# Building a nanobody interface against a DUF4440 domain-containing protein

## The starting design and how it sat

The target was a DUF4440 domain-containing protein from the bacterium *Psychromicrobium lacuslunae*, and the binder was a nanobody, a single antibody domain of 112 residues. Both the structures and the changes in binding described here were computed by a model of the predicted complex; none was measured. Residues are numbered sequentially along each chain, not by an antibody scheme.

Target sequence: MSAVVERFLSAFVSGTEAAQRAELLREVLLPEAIIVRTCGQQPAIYSVEEFIAPRIELLSSGRFENFREWLVSSQIEVFGDIAQAWCRYSKSWTEAGEEHLEHGMKTVHLIRTGDEWRISAMAWDDERSGLKIPDFQPRDPAIA

Starting nanobody sequence: EVQLVESGGGLVQAGGSLRLSCVASGIDLDSEGNAWYRQPPGNERDWVATIVKKIIDYADSVKGRFTVSRDNAKNTLYLQMNSLEPEDTATYYCWDNSKVIWGQGTLVTVSS

Predicted structure:
Amino acid sequence: MSAVVERFLSAFVSGTEAAQRAELLREVLLPEAIIVRTCGQQPAIYSVEEFIAPRIELLSSGRFENFREWLVSSQIEVFGDIAQAWCRYSKSWTEAGEEHLEHGMKTVHLIRTGDEWRISAMAWDDERSGLKIPDFQPRDPAIA
Amino acid sequence: EVQLVESGGGLVQAGGSLRLSCVASGIDLDSEGNAWYRQPPGNERDWVATIVKKIIDYADSVKGRFTVSRDNAKNTLYLQMNSLEPEDTATYYCWDNSKVIWGQGTLVTVSS
């Protein structure tokens, strides 16, 4: 389950490979998936291709260097062929000679089709003034 | 082909130290994002640390105790683990963004 989210996040890289890496997004997203960005503004709602195309353009533009995203933690709930993941993620890049490291949350809905899990919906918001990621305690097998 | 091989795990008492190594072949660690993750027994895999060029970030639970570093000449990623606690018991995995691959893992057991 987390592997699907990890593959999703690994697709966002800057440079000439941005378009090629975006194919990972088409692998993990259902074609009819809905993606929503809030990030302190009016919700922007995307279809899959509406989500992908502007990100390829931005990431291949030369504005960002060494852009990467990765999964920090996830809490996953599964019932039969449906799942949801509550995810903390991070991203980093260099822009105009300055290094950036930012954190956010994603809510992810997943459906199992055949033997594979794919994303049917997701939304995300990022840390900003007045909005901090909730504390996350790692699972500890010594604490029941 | 492309592979990541972790080593350096073992049994250690609380308060002890271990140094994990991840040797890469078929990829260049210096040009891509690399990370350490860990999977505690019976739990989901947790992020430990990421290095992307000069940017290094750590999980809150390991800050100040763990240090990630990279030796480009040896194509090796390291995790220095100090002040180990029983909660650090896990299989530790090396990860590479460019190939989206994991190593086979190295088990660290911290006894009280």

The modelled site on the target combined helical residues, including E6, S10 and R21, with a run of strand residues from R68 to S74 and neighbouring strand positions such as S92, E99 and L101. It offered positive charge at R21 and R68, a broad aromatic surface at W70, and negative charge at E6 and E99.

The nanobody met this surface with its framework and all three loops. In the framework, the side chain of Y37 hydrogen-bonded to the backbone of target L71, and W47 lay against W70 and V72. In CDR1, E32 formed a salt bridge with R68. In CDR2, T50 hydrogen-bonded to W70, V52 rested on R68, K53 on N66, K54 and I55 on E99, and D57 on L101; I55 also touched S92. In CDR3, the backbone of N97 hydrogen-bonded to R21. This was the first incumbent, the design against which a variant was compared.

## The tip of CDR3

The first variant carried N97→Q/S98→D, two neighbouring mutations in CDR3. Its predicted binding to the target outperformed that of the incumbent. N97 had offered only its backbone to R21. Q97 kept that bond, and its longer side chain also reached S10, R68 and the backbone of E69. S98 had scarcely met R21, whereas D98 formed a salt bridge with R68 as E32 gave up its own. A plausible reason is that an acid at 98 suited the positively charged R68. The variant became the incumbent, with Q97 and D98 carried forward.

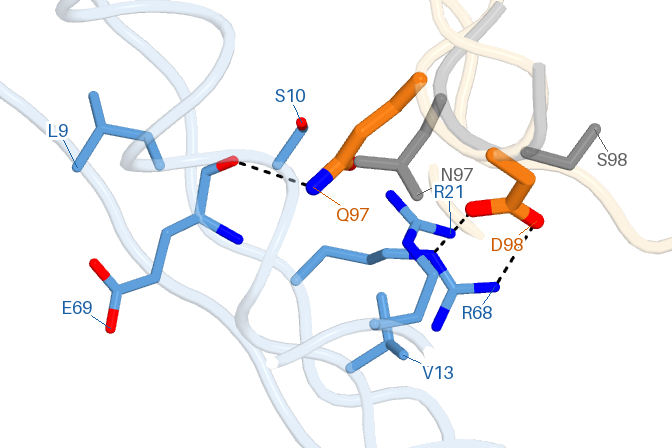
N97→Q/S98→D beside target residues S10, R21, R68 and E69, with the old side chains in gray, the new ones in orange and the target in blue. The close-ups each come from a single predicted structure, whose polar contacts are dashed; the text counts only contacts that most of the models share.

## CDR2 and CDR3 side by side

The I55→S/V100→W variant showed much poorer predicted binding. I55 had rested on S92 and E99, while V100 had only grazed R7, S10, R21 and L24. The model found no placement it trusted for the mutated binder, so the new contacts cannot be described. Serine gave up the greasy surface of I55 and tryptophan added great bulk at 100; either may have contributed.

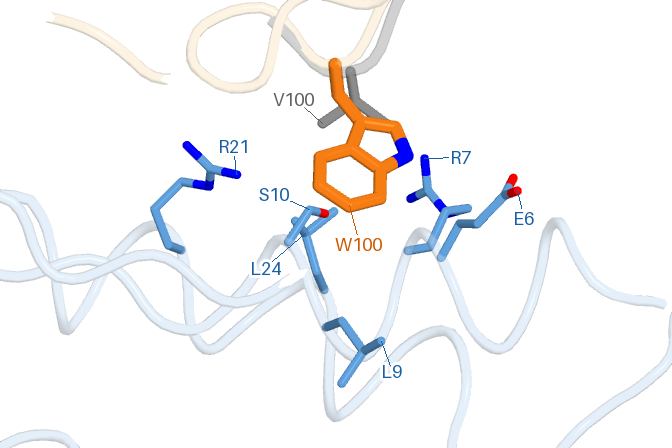
V100→W, laid onto the incumbent's pose, near target residues R7, S10, R21 and L24.

Next came T50→Y/D98→Q. Binding-wise, this variant was impaired in the prediction. Y50 still lay against W70 but lost the hydrogen bond that T50 had made to it. Q98 merely brushed R21, where D98 had held a salt bridge with R68 and a backbone hydrogen bond to R21. The loss of negative charge facing R68 is a likely reason, though the change at 50 may have shared in it. The incumbent stood.

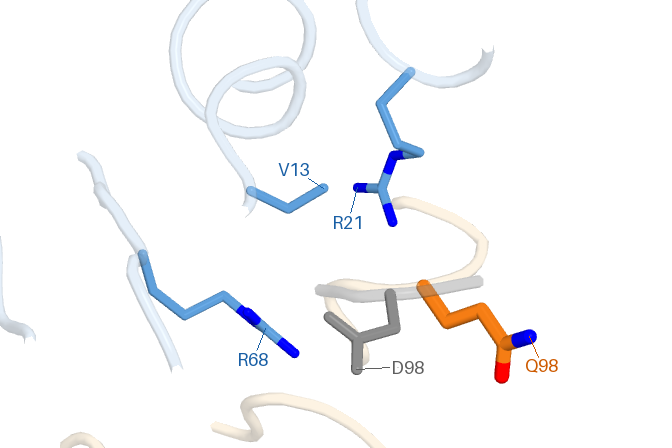
D98→Q near target residues R21 and R68.

Introducing I55→E/Q97→K was predicted to lower binding to the target by a large margin. Both positions had been in use: I55 on S92 and E99, Q97 on S10, R68, R21 and the backbone of E69. No reliable arrangement emerged for the variant. Lysine at 97 would have put positive charge near R68, a probable source of repulsion, but the effect of I55→E cannot be separated from it. The incumbent was kept.

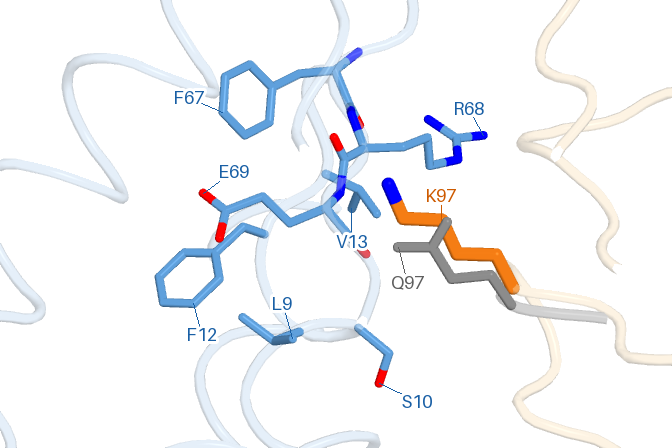
Q97→K, laid onto the incumbent's pose, near target residues S10, R68 and E69.

The T50→E/Q97→R variant's predicted binding to the target fell far below the incumbent's. T50 had contacted W70 by packing and a hydrogen bond, and Q97 had held its CDR3 network. Once more the model could not commit to a pose. Arginine, like lysine, would have brought a positive charge towards R68, which may have hurt, although T50→E changed at the same time. The incumbent remained in place.

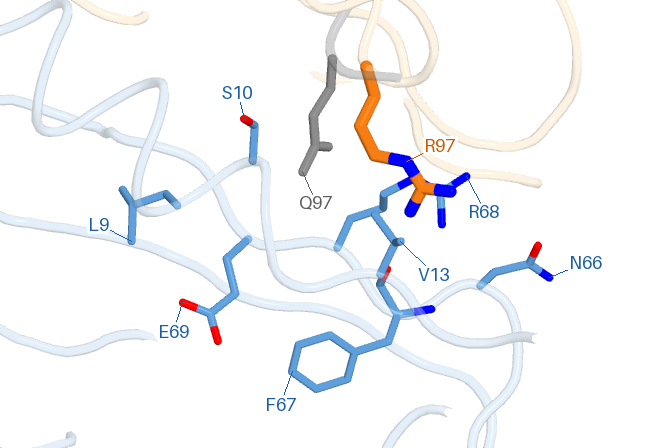
Q97→R, laid onto the incumbent's pose, near target residues S10, R68 and E69.

The I55→K/D98→N variant showed far poorer predicted binding. Its interface was left unresolved. Lysine might have been expected to pair with E99, but it also replaced a greasy side chain with a charged one. Asparagine, close to aspartate in size, lacked the charge that had paired with R68. That missing charge is a reasonable suspect, though not a proven one, and the incumbent was retained.

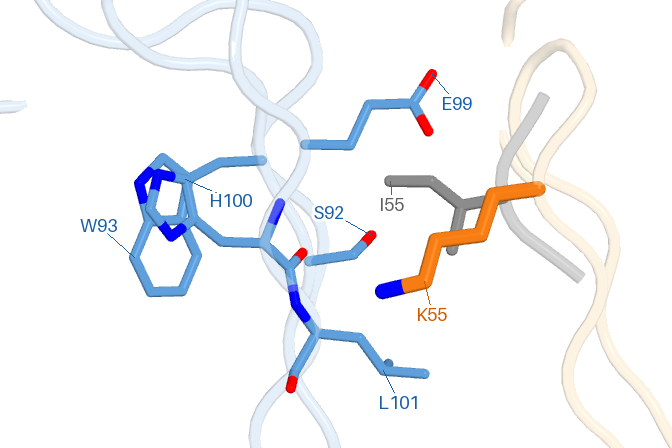
I55→K, laid onto the incumbent's pose, near target residues S92, E99 and L101.

## CDR1 and the edges of CDR2

T50→Y/K54→Y altered two CDR2 positions. Binding-wise, the variant was predicted to be severely impaired. T50 had met W70, and K54 had rested on E99. With no dependable pose, the fate of those contacts is unknown. Replacing K54 removed a positive charge beside the acidic E99, which may have mattered. The incumbent was unchanged.

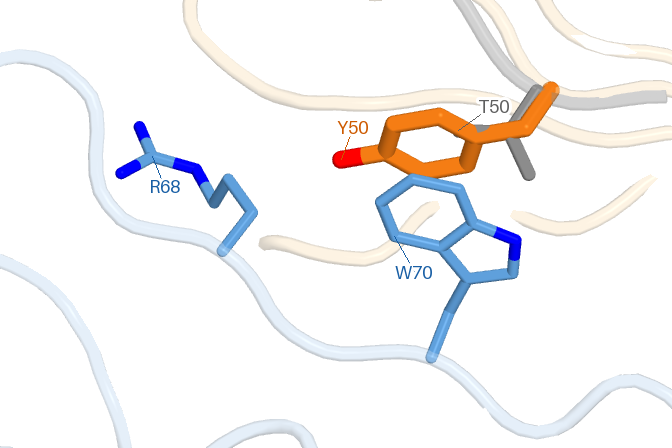
T50→Y near target residues R68 and W70.

Introducing G33→F/D57→A was predicted to raise binding to the target. G33 in CDR1 had hardly met R68; F33 lay across R68 and W70. At 57, alanine still touched L101, as aspartate had. The side chain of Q97 gained a hydrogen bond to R68, while the backbone bonds of Q97 and D98 to R21 were lost. The new aromatic surface against W70 probably helped, but the pair was never split. F33 and A57 joined Q97 and D98 in the new incumbent.

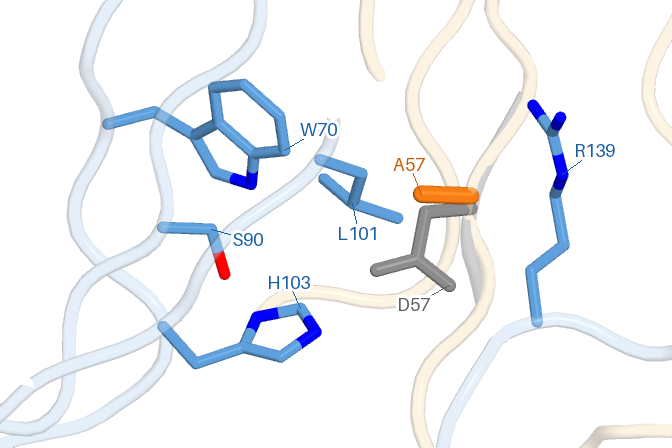
D57→A near target residues W70 and L101.

The T50→K/A57→L variant's predicted binding to the target underperformed the incumbent's. K50 formed a salt bridge with E6 and a side-chain hydrogen bond to the backbone of L71, in place of T50's packing on W70. L57 lay on V72 instead of L101. The whole pose differed, so these gains came with a rearranged interface, and the contacts alone do not explain the loss. The incumbent was not replaced.

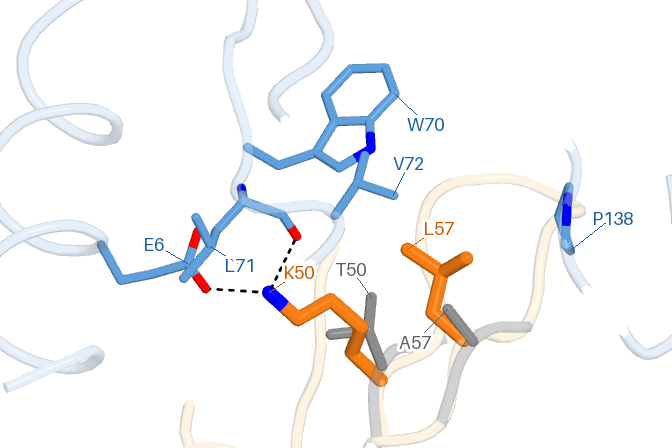
T50→K/A57→L near target residues E6, W70, L71 and V72, with the old binder laid onto the new pose.

The F33→E/K54→R variant showed much poorer predicted binding. F33 had covered R68 and W70, while K54 had only skimmed E99. The model offered no trustworthy pose. Glutamate could in principle have paired with R68, but it lacked an aromatic face for W70, which may be why it failed to substitute for phenylalanine. The part played by K54→R is unclear. The incumbent stayed.

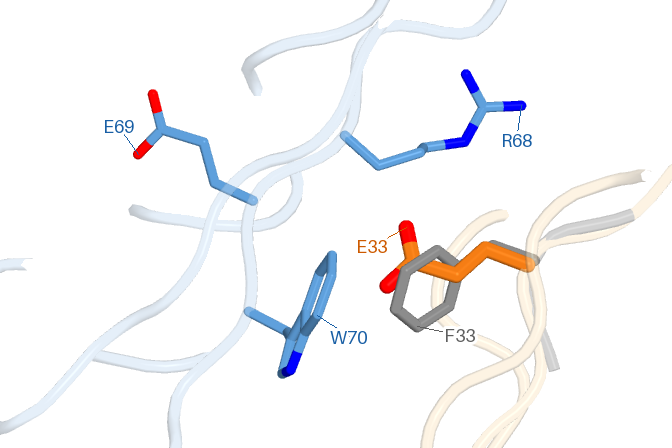
F33→E near target residues R68 and W70.

## The aliphatic positions 52 and 100

V52→I/V100→I lengthened one side chain in CDR2 and one in CDR3. Binding-wise, the variant was predicted to be greatly improved. Neither valine had held a steady contact in the incumbent. I52 lay on R68 and W70, and I100 on R7, S10 and L24. The backbones of Q97 and D98 regained hydrogen bonds to R21, while I55 lost S92 and D98 lost a salt bridge with R21 but kept the one with R68. The added greasy surface is the likely reason, shared between two mutations that were not tested apart. I52 and I100 were carried into the new incumbent.

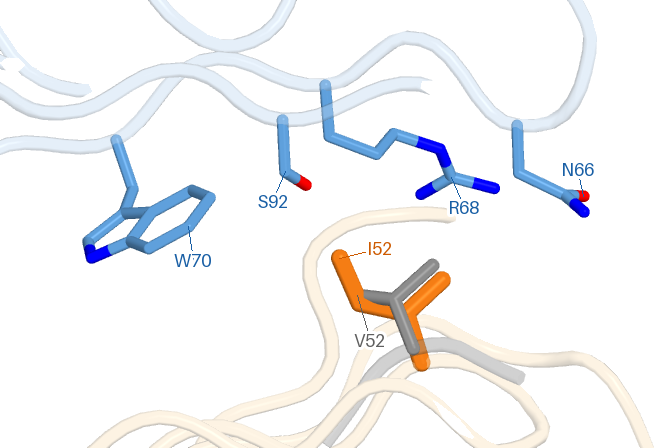
V52→I near target residues N66, R68 and W70.

## CDR1 beside the CDR3 acid

Introducing S31→N/E32→N was predicted to leave binding to the target essentially intact. Neither original residue had a steady contact in the incumbent, E32's early salt bridge having already gone. N31 just reached R68, and N32 touched nothing. Little was lost, which fits the flat result. The incumbent was kept.

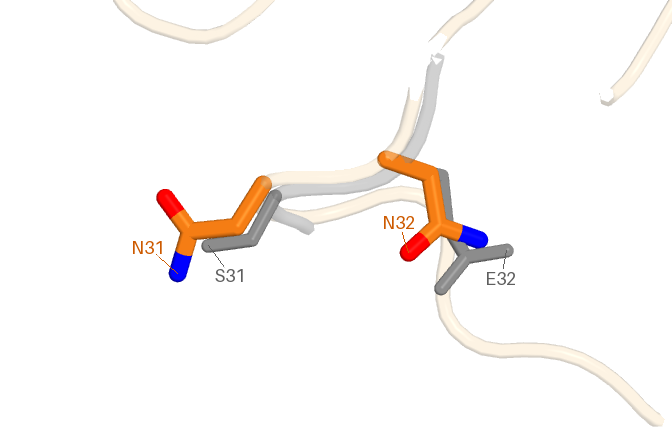
S31→N/E32→N, with no target residue close enough to be drawn.

The F33→Y/D98→G variant's predicted binding to the target underperformed the incumbent's. Y33 kept the packing on R68 and W70. G98 kept the backbone hydrogen bond to R21 but, without a side chain, lost the salt bridge with R68. That lost charge pairing is the likelier cause, although tyrosine's added hydroxyl cannot be ruled out. The incumbent stood.

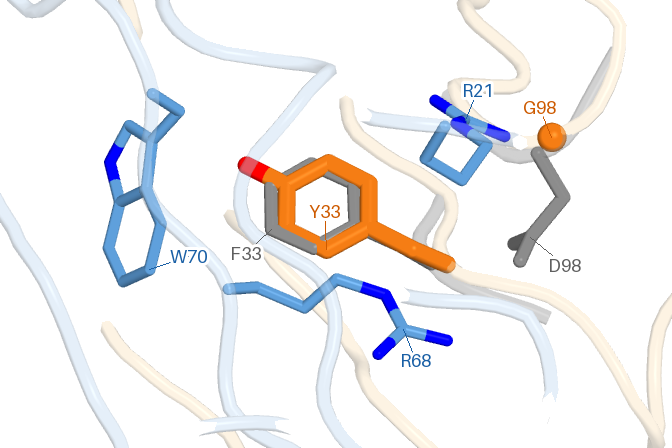
F33→Y/D98→G near target residues R21, R68 and W70.

## CDR2 and the base of CDR3

The I55→G/Q97→M variant showed far poorer predicted binding. G55 lost I55's contact with E99. M97 packed on R68 and W70 but gave up Q97's hydrogen bonds to R21, R68 and the backbone of E69. The pose shifted, F33 left W70, and I100 left L24. Methionine's inability to replace glutamine's polar bonds probably contributed, alongside the loss at 55. The incumbent was retained.

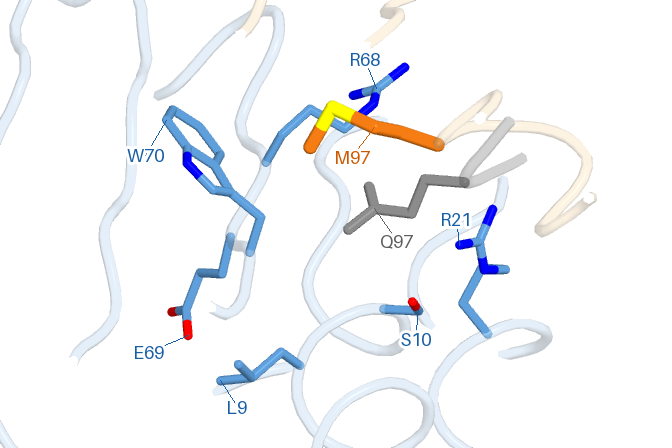
Q97→M near target residues S10, R21, R68, E69 and W70.

I56→V/Q97→M paired the same CDR3 mutation with a different change in CDR2. Binding-wise, the variant was predicted to be impaired. Position 56 had no steady target contact before or after. M97 kept the backbone hydrogen bond to R21 but again lost the side-chain bonds to R68 and E69, and F33 again left W70. With 56 so remote, the loss of polar bonding at 97 is the natural suspect. The incumbent did not change.

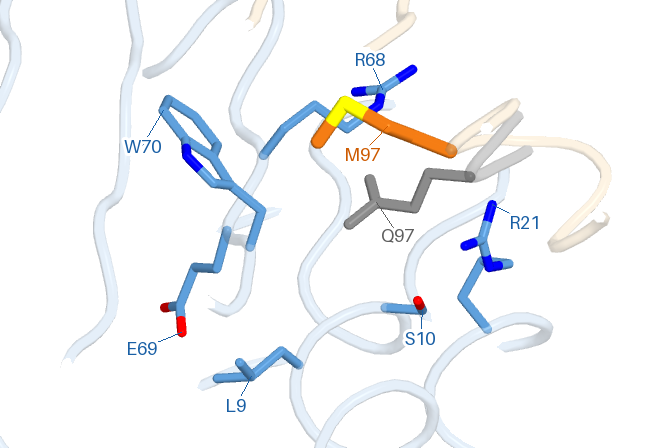
Q97→M, here tested with I56→V, near target residues S10, R21, R68, E69 and W70.

Introducing W95→H/D98→E was predicted to lower binding to the target. W95 had barely met S10 and W70; H95 contacted and hydrogen-bonded to E6. E98 formed salt bridges with both R21 and R68, but the pose shifted, and Q97 lost S10 and its hydrogen bonds to R21 and R68. Those losses may have outweighed the gains, though the two mutations cannot be separated. The incumbent was kept.

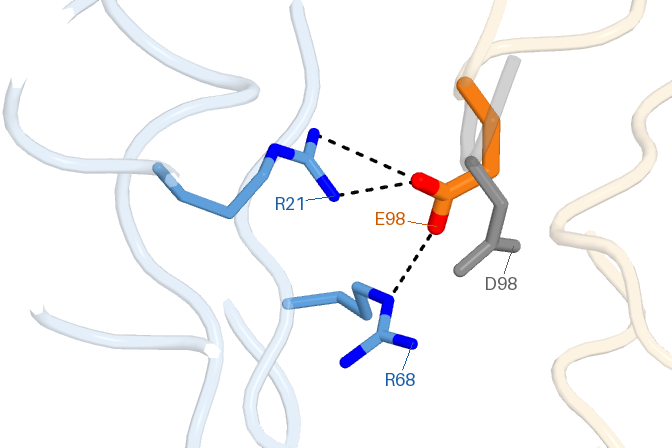
D98→E near target residues R21 and R68.

## The final interface

The best design overall was therefore the variant that introduced V52→I/V100→I. It differed from the start by G33→F, V52→I, D57→A, N97→Q, S98→D and V100→I, and its predicted binding was far better.

Final nanobody sequence: EVQLVESGGGLVQAGGSLRLSCVASGIDLDSEFNAWYRQPPGNERDWVATIIKKIIAYADSVKGRFTVSRDNAKNTLYLQMNSLEPEDTATYYCWDQDKIIWGQGTLVTVSS

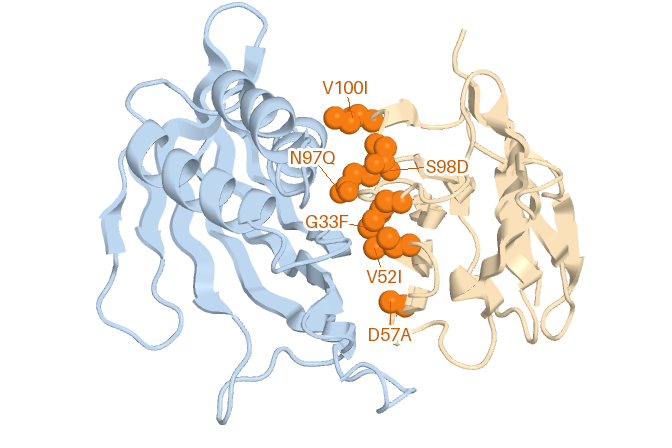
The whole final complex, with the target in pale blue, the binder in pale orange and the side chains that differ from the start as orange spheres.

## What this target wants from a binder

The predictions favored a binder that covered W70 and R68 with greasy side chains and met the target's arginines with an acid. F33 and I52 did the covering, alongside framework W47; glutamate at 33 fared badly in its pair. Position 100 favored isoleucine, which reached R7, S10 and L24, while tryptophan there belonged to a variant that failed.

At 97, a neutral, polar glutamine served best: lysine, arginine and methionine all appeared in weaker variants. At 98, aspartate was favored; glutamine, asparagine, glycine and even the longer acid glutamate came with losses. Position 55 favored isoleucine over serine, glutamate, lysine and glycine, and threonine at 50 was best left alone. Most of these mutations were tested in pairs, so each preference is a lead rather than a proof. The patterns to avoid were positive charge at 97, loss of the acid at 98 and loss of greasy surface at 33 or 55.